# Designing a minibinder against a bacterial GIY-YIG nuclease family protein

Target sequence: MKITWKRCFTYKDACDYTGVIYLHEWDEKPFYWGKAHNSFFGGHQRKHNTNKMSGRYNSGYSHWIEGCLRHGASLYIGELDTEALNSINEVENYLMSTYASEMNKKKSIFKELNLLHEGEIPKSIIRYIN

Starting binder: SAYDEVVEVLFKAKKTMKNGQTEKALKDLEKNIKRLLAAEKDKEKRDEIIQIINFGLEFLKNRFGVEELDNLKKLLN

All structures here are computed, and each substitution's effect is inferred from those predictions rather than measured.

## F11M

What happens to predicted affinity when F11M is introduced into the binder's first helix?

Result: It rises. F11 lies against the target's W26, W64, G67, C68 and H71, and methionine keeps all but G67. Its flexible chain may fit among these rings more comfortably. This variant becomes the parent, the design on which further substitutions are made.

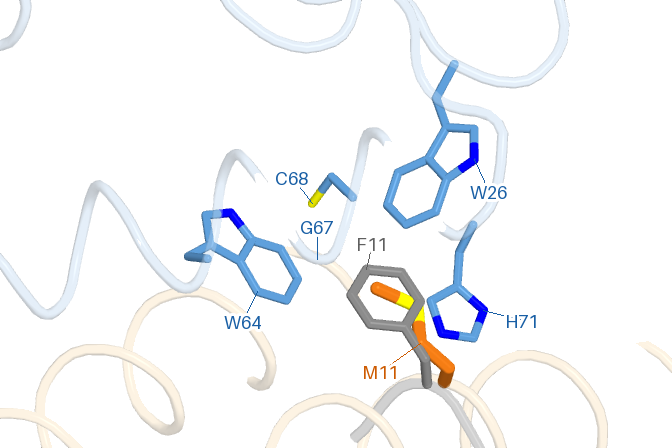
F11M with target W26, W64, G67, C68 and H71, showing the old side chain in gray, the new in orange and target residues in blue. Dashes in these pictures mark polar contacts in a single prediction; the text counts only contacts that most of the models share.

## M11I

Would M11I leave predicted binding unaffected?

Result: Yes, essentially. Isoleucine keeps target W26 and H71 but loses W64 and C68. Perhaps in compensation, binder I52 reaches W64 and binder R63 hydrogen-bonds to the W26 backbone. The parent keeps methionine.

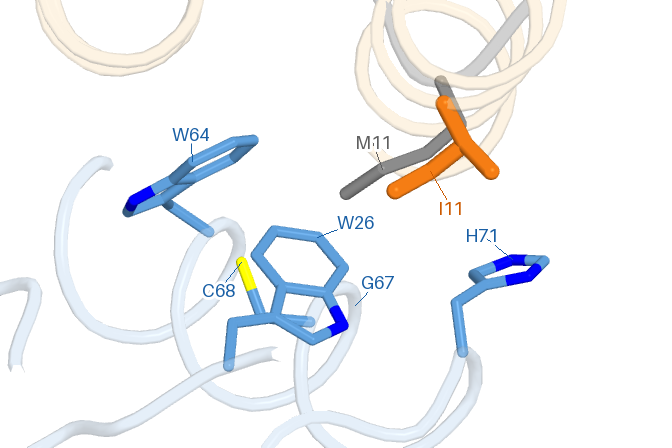
M11I with target W26, W64, G67, C68 and H71.

## G56E

Is G56E, in the binder's third helix, expected to enhance or reduce affinity?

Result: It is expected to reduce it sharply. G56 only grazes target W64, and with glutamate no reliable bound arrangement emerges. A charged side chain is probably hard to accommodate so near that ring.

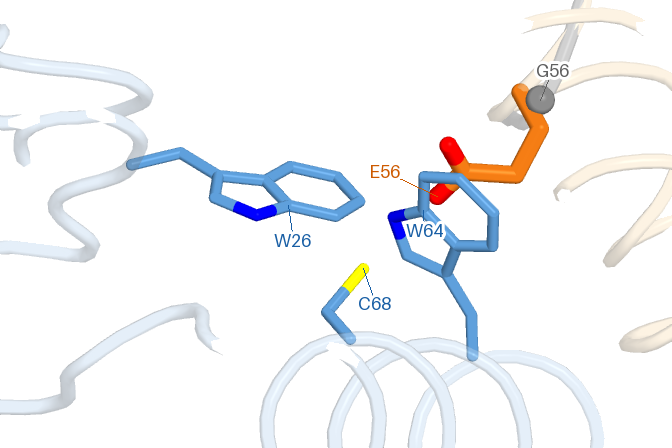
G56E, overlaid on the parent's pose, with target W26, W64 and C68.

## G56A and R63A

Are G56A and R63A together predicted to strengthen or weaken binding?

Result: They are predicted to weaken it greatly. A56 rests against target W64, but A63 gives up arginine's salt bridges to target D27 and E102. Binder E58 and N62 also lose their contacts. Either crowding or lost charge pairing could be responsible.

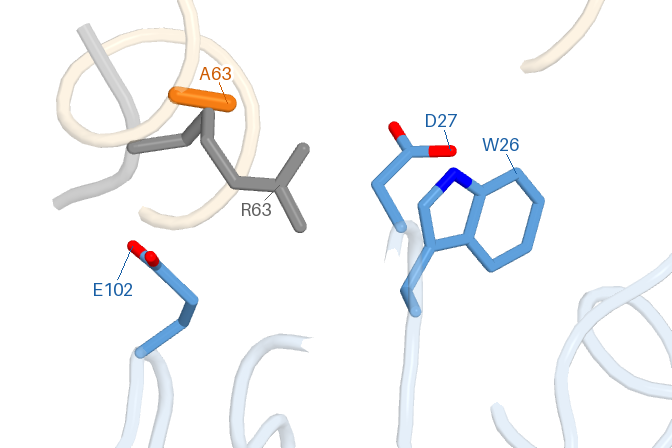
R63A with target W26, D27 and E102.

## N54E

Is N54E bad news for modelled binding?

Result: It is neither good nor bad. Neither side chain at this third-helix position makes lasting contact with the target, which probably explains the indifference. The parent stands.

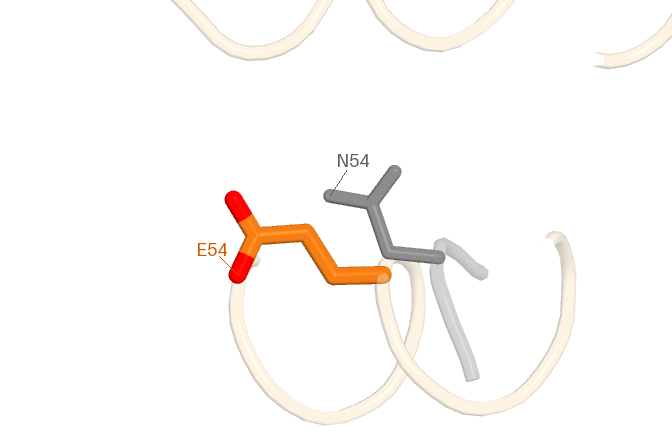
N54E, with no target residue near enough to draw.

## E58K

Is the E58K variant likely to gain or lose affinity?

Result: Probably neither; predicted affinity holds. Both residues lie against target M103, so this third-helix contact may depend more on their hydrocarbon stems than on charge. E58 stays.

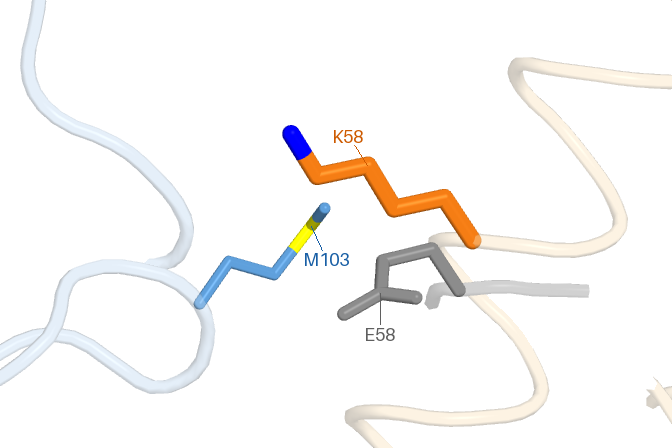
E58K with target M103.

## G56F

What happens to predicted affinity with G56F?

Result: It falls. Phenylalanine reaches target W26 and W64, and binder Y3, D4 and F55 gain contacts. However, binder Q51 loses its hydrogen bond to the target's G60 backbone, while I52 leaves target H63 and F55 leaves target Y61. The ring seems to shift the binder out of its seat.

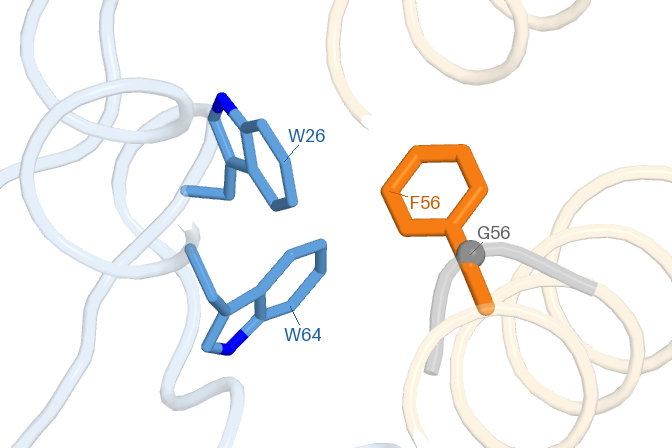
G56F with target W26 and W64.

## F59I and R63G

Would F59I with R63G, both in the third helix, leave predicted binding unaffected?

Result: No, it would drop. Isoleucine keeps target W64 and M103 but trades W26 and F31 for Y32. Glycine forfeits the salt bridges to target D27 and E102. Other contacts shift too, and neither substitution can be singled out.

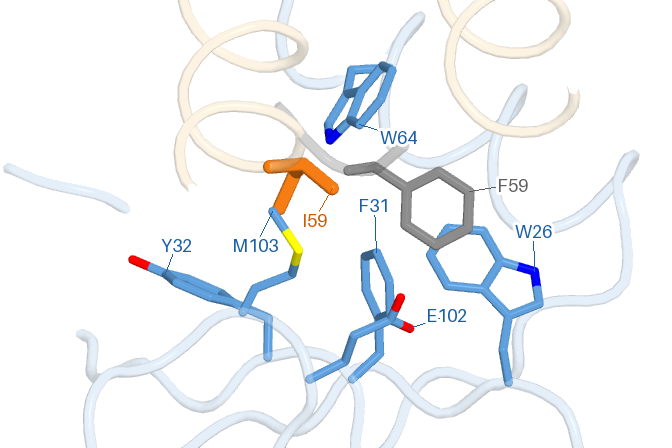
F59I with target W26, F31, Y32, W64, E102 and M103.

## F55I

Is F55I expected to enhance or reduce affinity?

Result: It is expected to do neither. Like phenylalanine, isoleucine sits against target Y61 and W64, suggesting that this third-helix position needs no aromatic ring. The parent keeps F55.

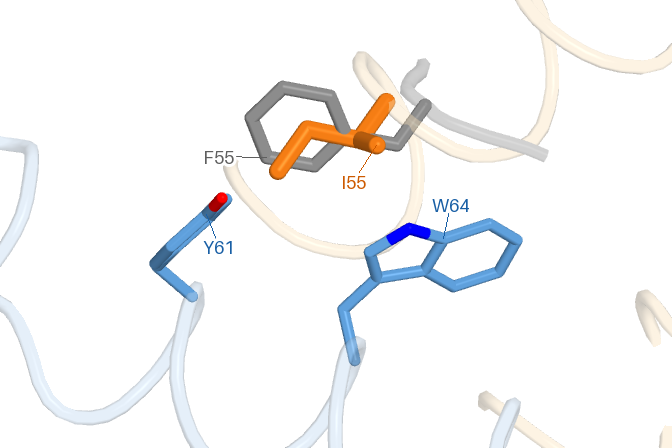
F55I with target Y61 and W64.

## Y3S

Is Y3S predicted to strengthen or weaken binding?

Result: Neither; predicted binding stays about the same. At the start of the first helix, even a small serine touches target H63, so tyrosine's ring appears to add little. The parent is unchanged.

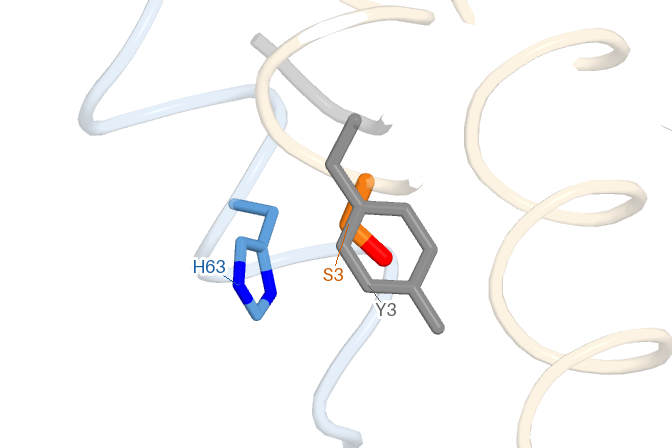
Y3S with target H63.

## L10D

Is L10D good or bad news for modelled binding?

Result: Very bad news. Leucine in the first helix nestles against target W64, whereas aspartate hardly reaches it, and binder F59 loses target W26. A short, charged side chain probably disrupts this hydrophobic cluster.

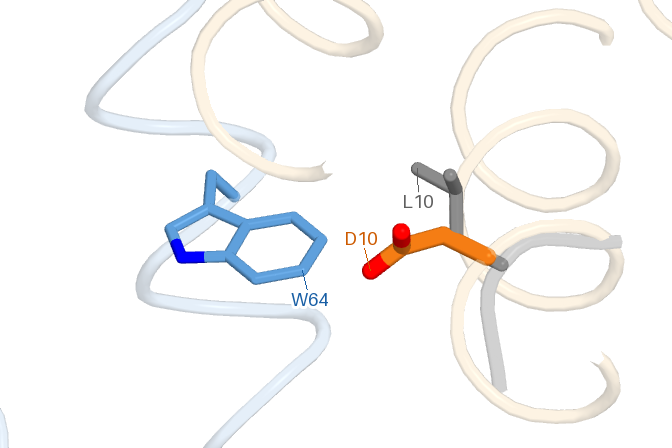
L10D with target W64.

## N62G

Is the N62G variant likely to gain or lose affinity?

Result: It is predicted to gain. Glycine gives up this third-helix asparagine's hydrogen bond to the target's E102 backbone, and binder E58 leaves target M103. Meanwhile, binder Q51 gains a hydrogen bond to target N58. The binder may settle differently, though the contacts do not clearly explain the gain. This variant becomes the parent.

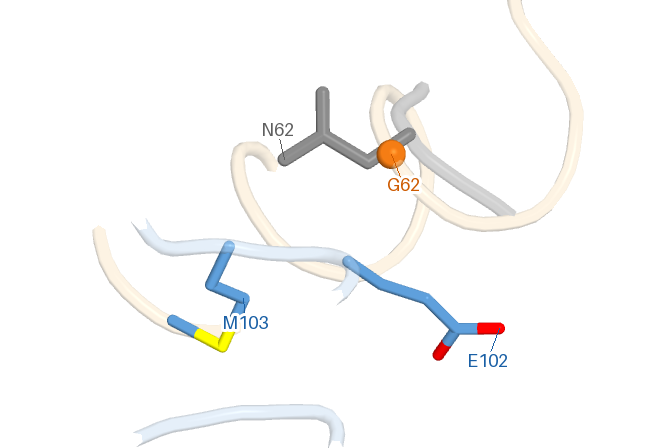
N62G with target E102 and M103.

## F55L

What happens to predicted affinity with F55L?

Result: It holds steady. Leucine preserves the contacts with target Y61 and W64, again suggesting that a sizeable hydrophobic side chain suffices. F55 remains.

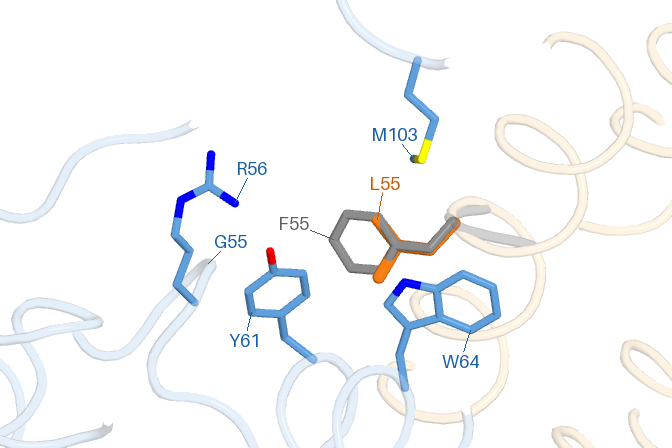
F55L with target G55, R56, Y61, W64 and M103.

## F55Y

Would F55Y leave predicted binding unaffected?

Result: Yes, essentially. Tyrosine's ring still meets target Y61 and W64. Hydrogen bonds from binder E48 to target S59 and from binder Q51 to target N58 disappear at little apparent cost. The parent stands.

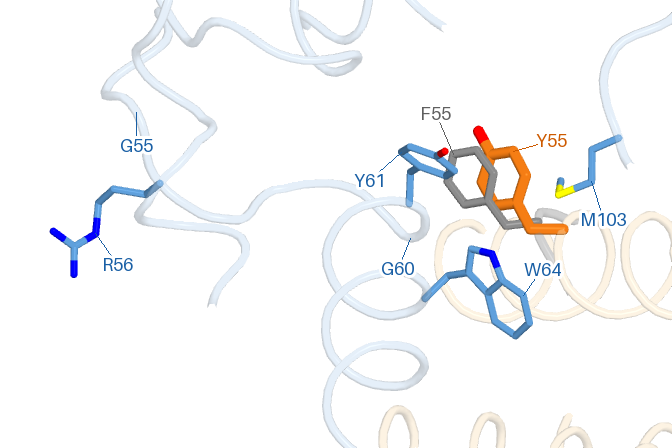
F55Y with target G55, R56, G60, Y61, W64 and M103.

## G56L

Is G56L expected to enhance or reduce affinity?

Result: It is expected to reduce it severely. Leucine presses on target W64 while binder M11 loses that ring, and binder E48 and Q51 lose their hydrogen bonds to target S59 and N58. Glycine probably permits a close approach that side chains obstruct, although size alone cannot explain why phenylalanine costs less.

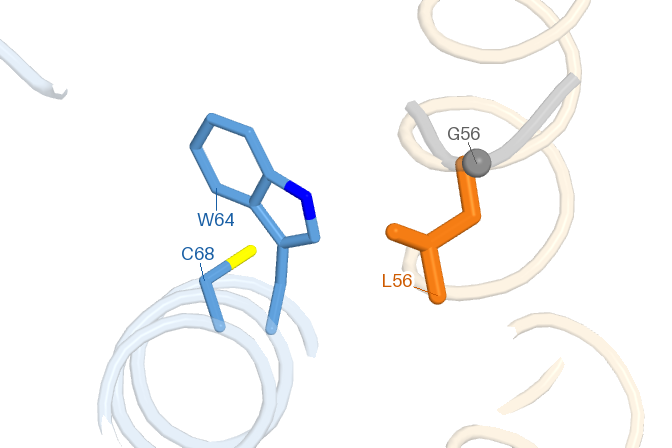
G56L with target W64 and C68.

## V7I and N54E

Are V7I and N54E together predicted to strengthen or weaken binding?

Result: They are predicted to strengthen it. In the first helix, isoleucine keeps valine's contact with target G67 and extends to W64. E54 stays clear of the target, and binder Q51 loses its bond to target N58. Since N54E alone was neutral in an earlier parent, the added hydrophobic packing is the likelier cause. Both substitutions enter the new parent.

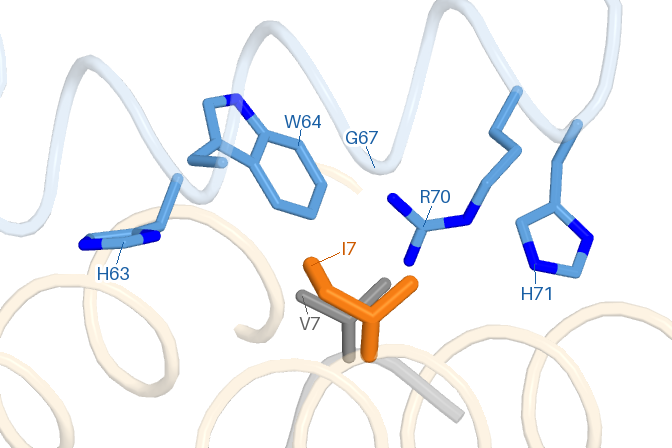
V7I with target H63, W64, G67, R70 and H71.

## F55H

Is F55H bad news for modelled binding?

Result: Yes. Histidine keeps target Y61 and W64 and adds target R56, while binder K14 gains a salt bridge to target D27. Even so, its smaller, more polar ring probably suits this aromatic patch less well than phenylalanine, isoleucine, leucine or tyrosine.

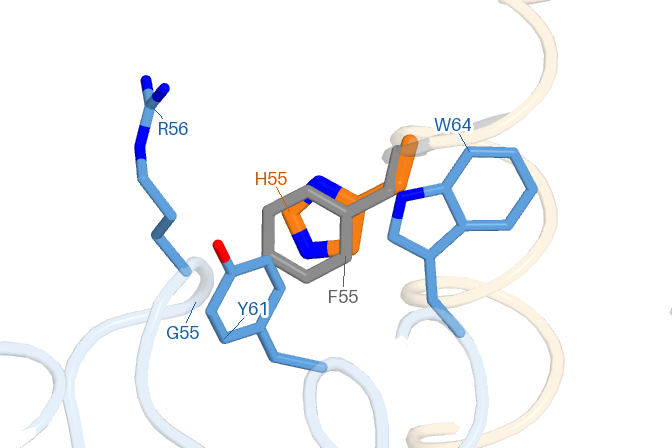
F55H with target G55, R56, Y61 and W64.

## K14Y

Is the K14Y variant likely to gain or lose affinity?

Result: It is predicted to lose. Tyrosine keeps this first-helix position's contact with target W26 and hydrogen-bonds to target D27. Binder K18 also pairs with D27, while binder R63 loses that salt bridge and E48 leaves target G60. New contacts from binder M11 and F55 apparently cannot offset the rearrangement.

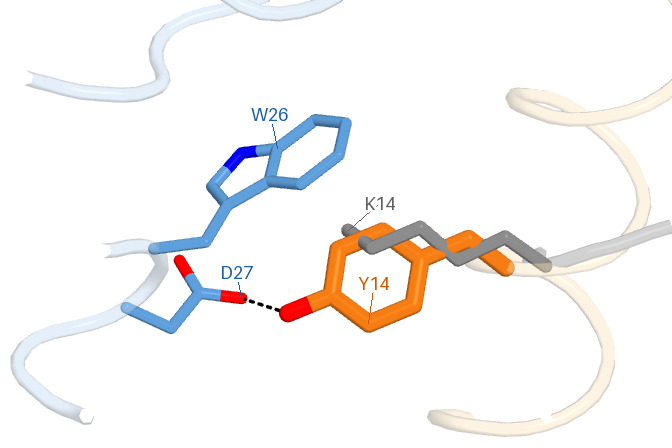
K14Y with target W26 and D27.

## I52Q and R63V

What happens to predicted affinity with I52Q and R63V, both in the third helix?

Result: It falls steeply. Glutamine keeps target H63 but trades G60 for W64, bringing a polar group to the hydrophobic patch. Valine touches target E102 but cannot form arginine's salt bridges, and binder E48 leaves target G60. Either substitution could be to blame.

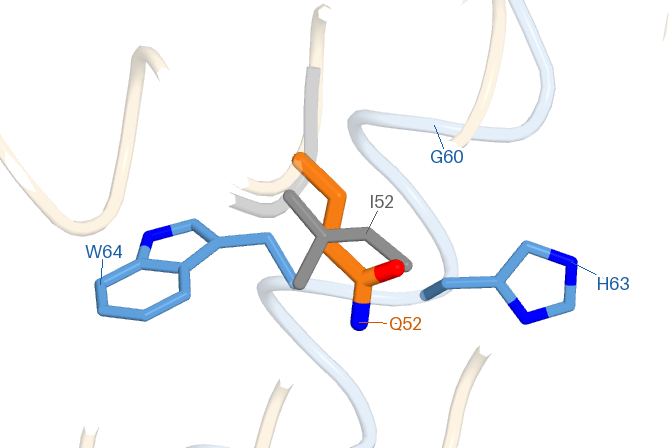
I52Q with target G60, H63 and W64.

## What the predictions favor

The best design carries V7I, F11M, N54E and N62G. Its interface is confidently modelled, and it is predicted to bind far better than the starting binder.

Final sequence: SAYDEVIEVLMKAKKTMKNGQTEKALKDLEKNIKRLLAAEKDKEKRDEIIQIIEFGLEFLKGRFGVEELDNLKKLLN

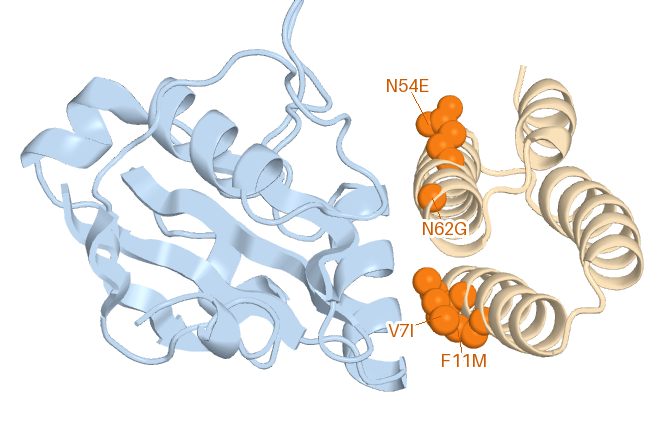
The final complex, with the target pale blue, the binder pale orange and the side chains that differ from the start as orange spheres.

The predictions favor hydrophobic side chains around target W64 and its neighbors W26, F31 and Y61. On the binder, that means isoleucine at 7, methionine or isoleucine at 11, and phenylalanine, isoleucine, leucine or tyrosine at 55. I52 and F59 also carry this surface, though neither was changed alone. Glycine is preferred at 56, close to W64, and outperforms asparagine at 62.

Around this center, binder D4 pairs with target R70, E8 hydrogen-bonds to target H71, and Q51 to the target's G60 backbone. Binder K14 rests on target W26, and R63 bridges target D27 and E102. Every variant lacking R63 fares worse, but each carries another substitution, so arginine's importance remains an inference.

Binder positions 3, 54 and 58 tolerate the changes tried. The predictions argue against aspartate in place of L10, tyrosine at 14, histidine at 55 and added bulk or charge at 56. Extra contacts offer little, it seems, when they disturb the fit around the target's W64.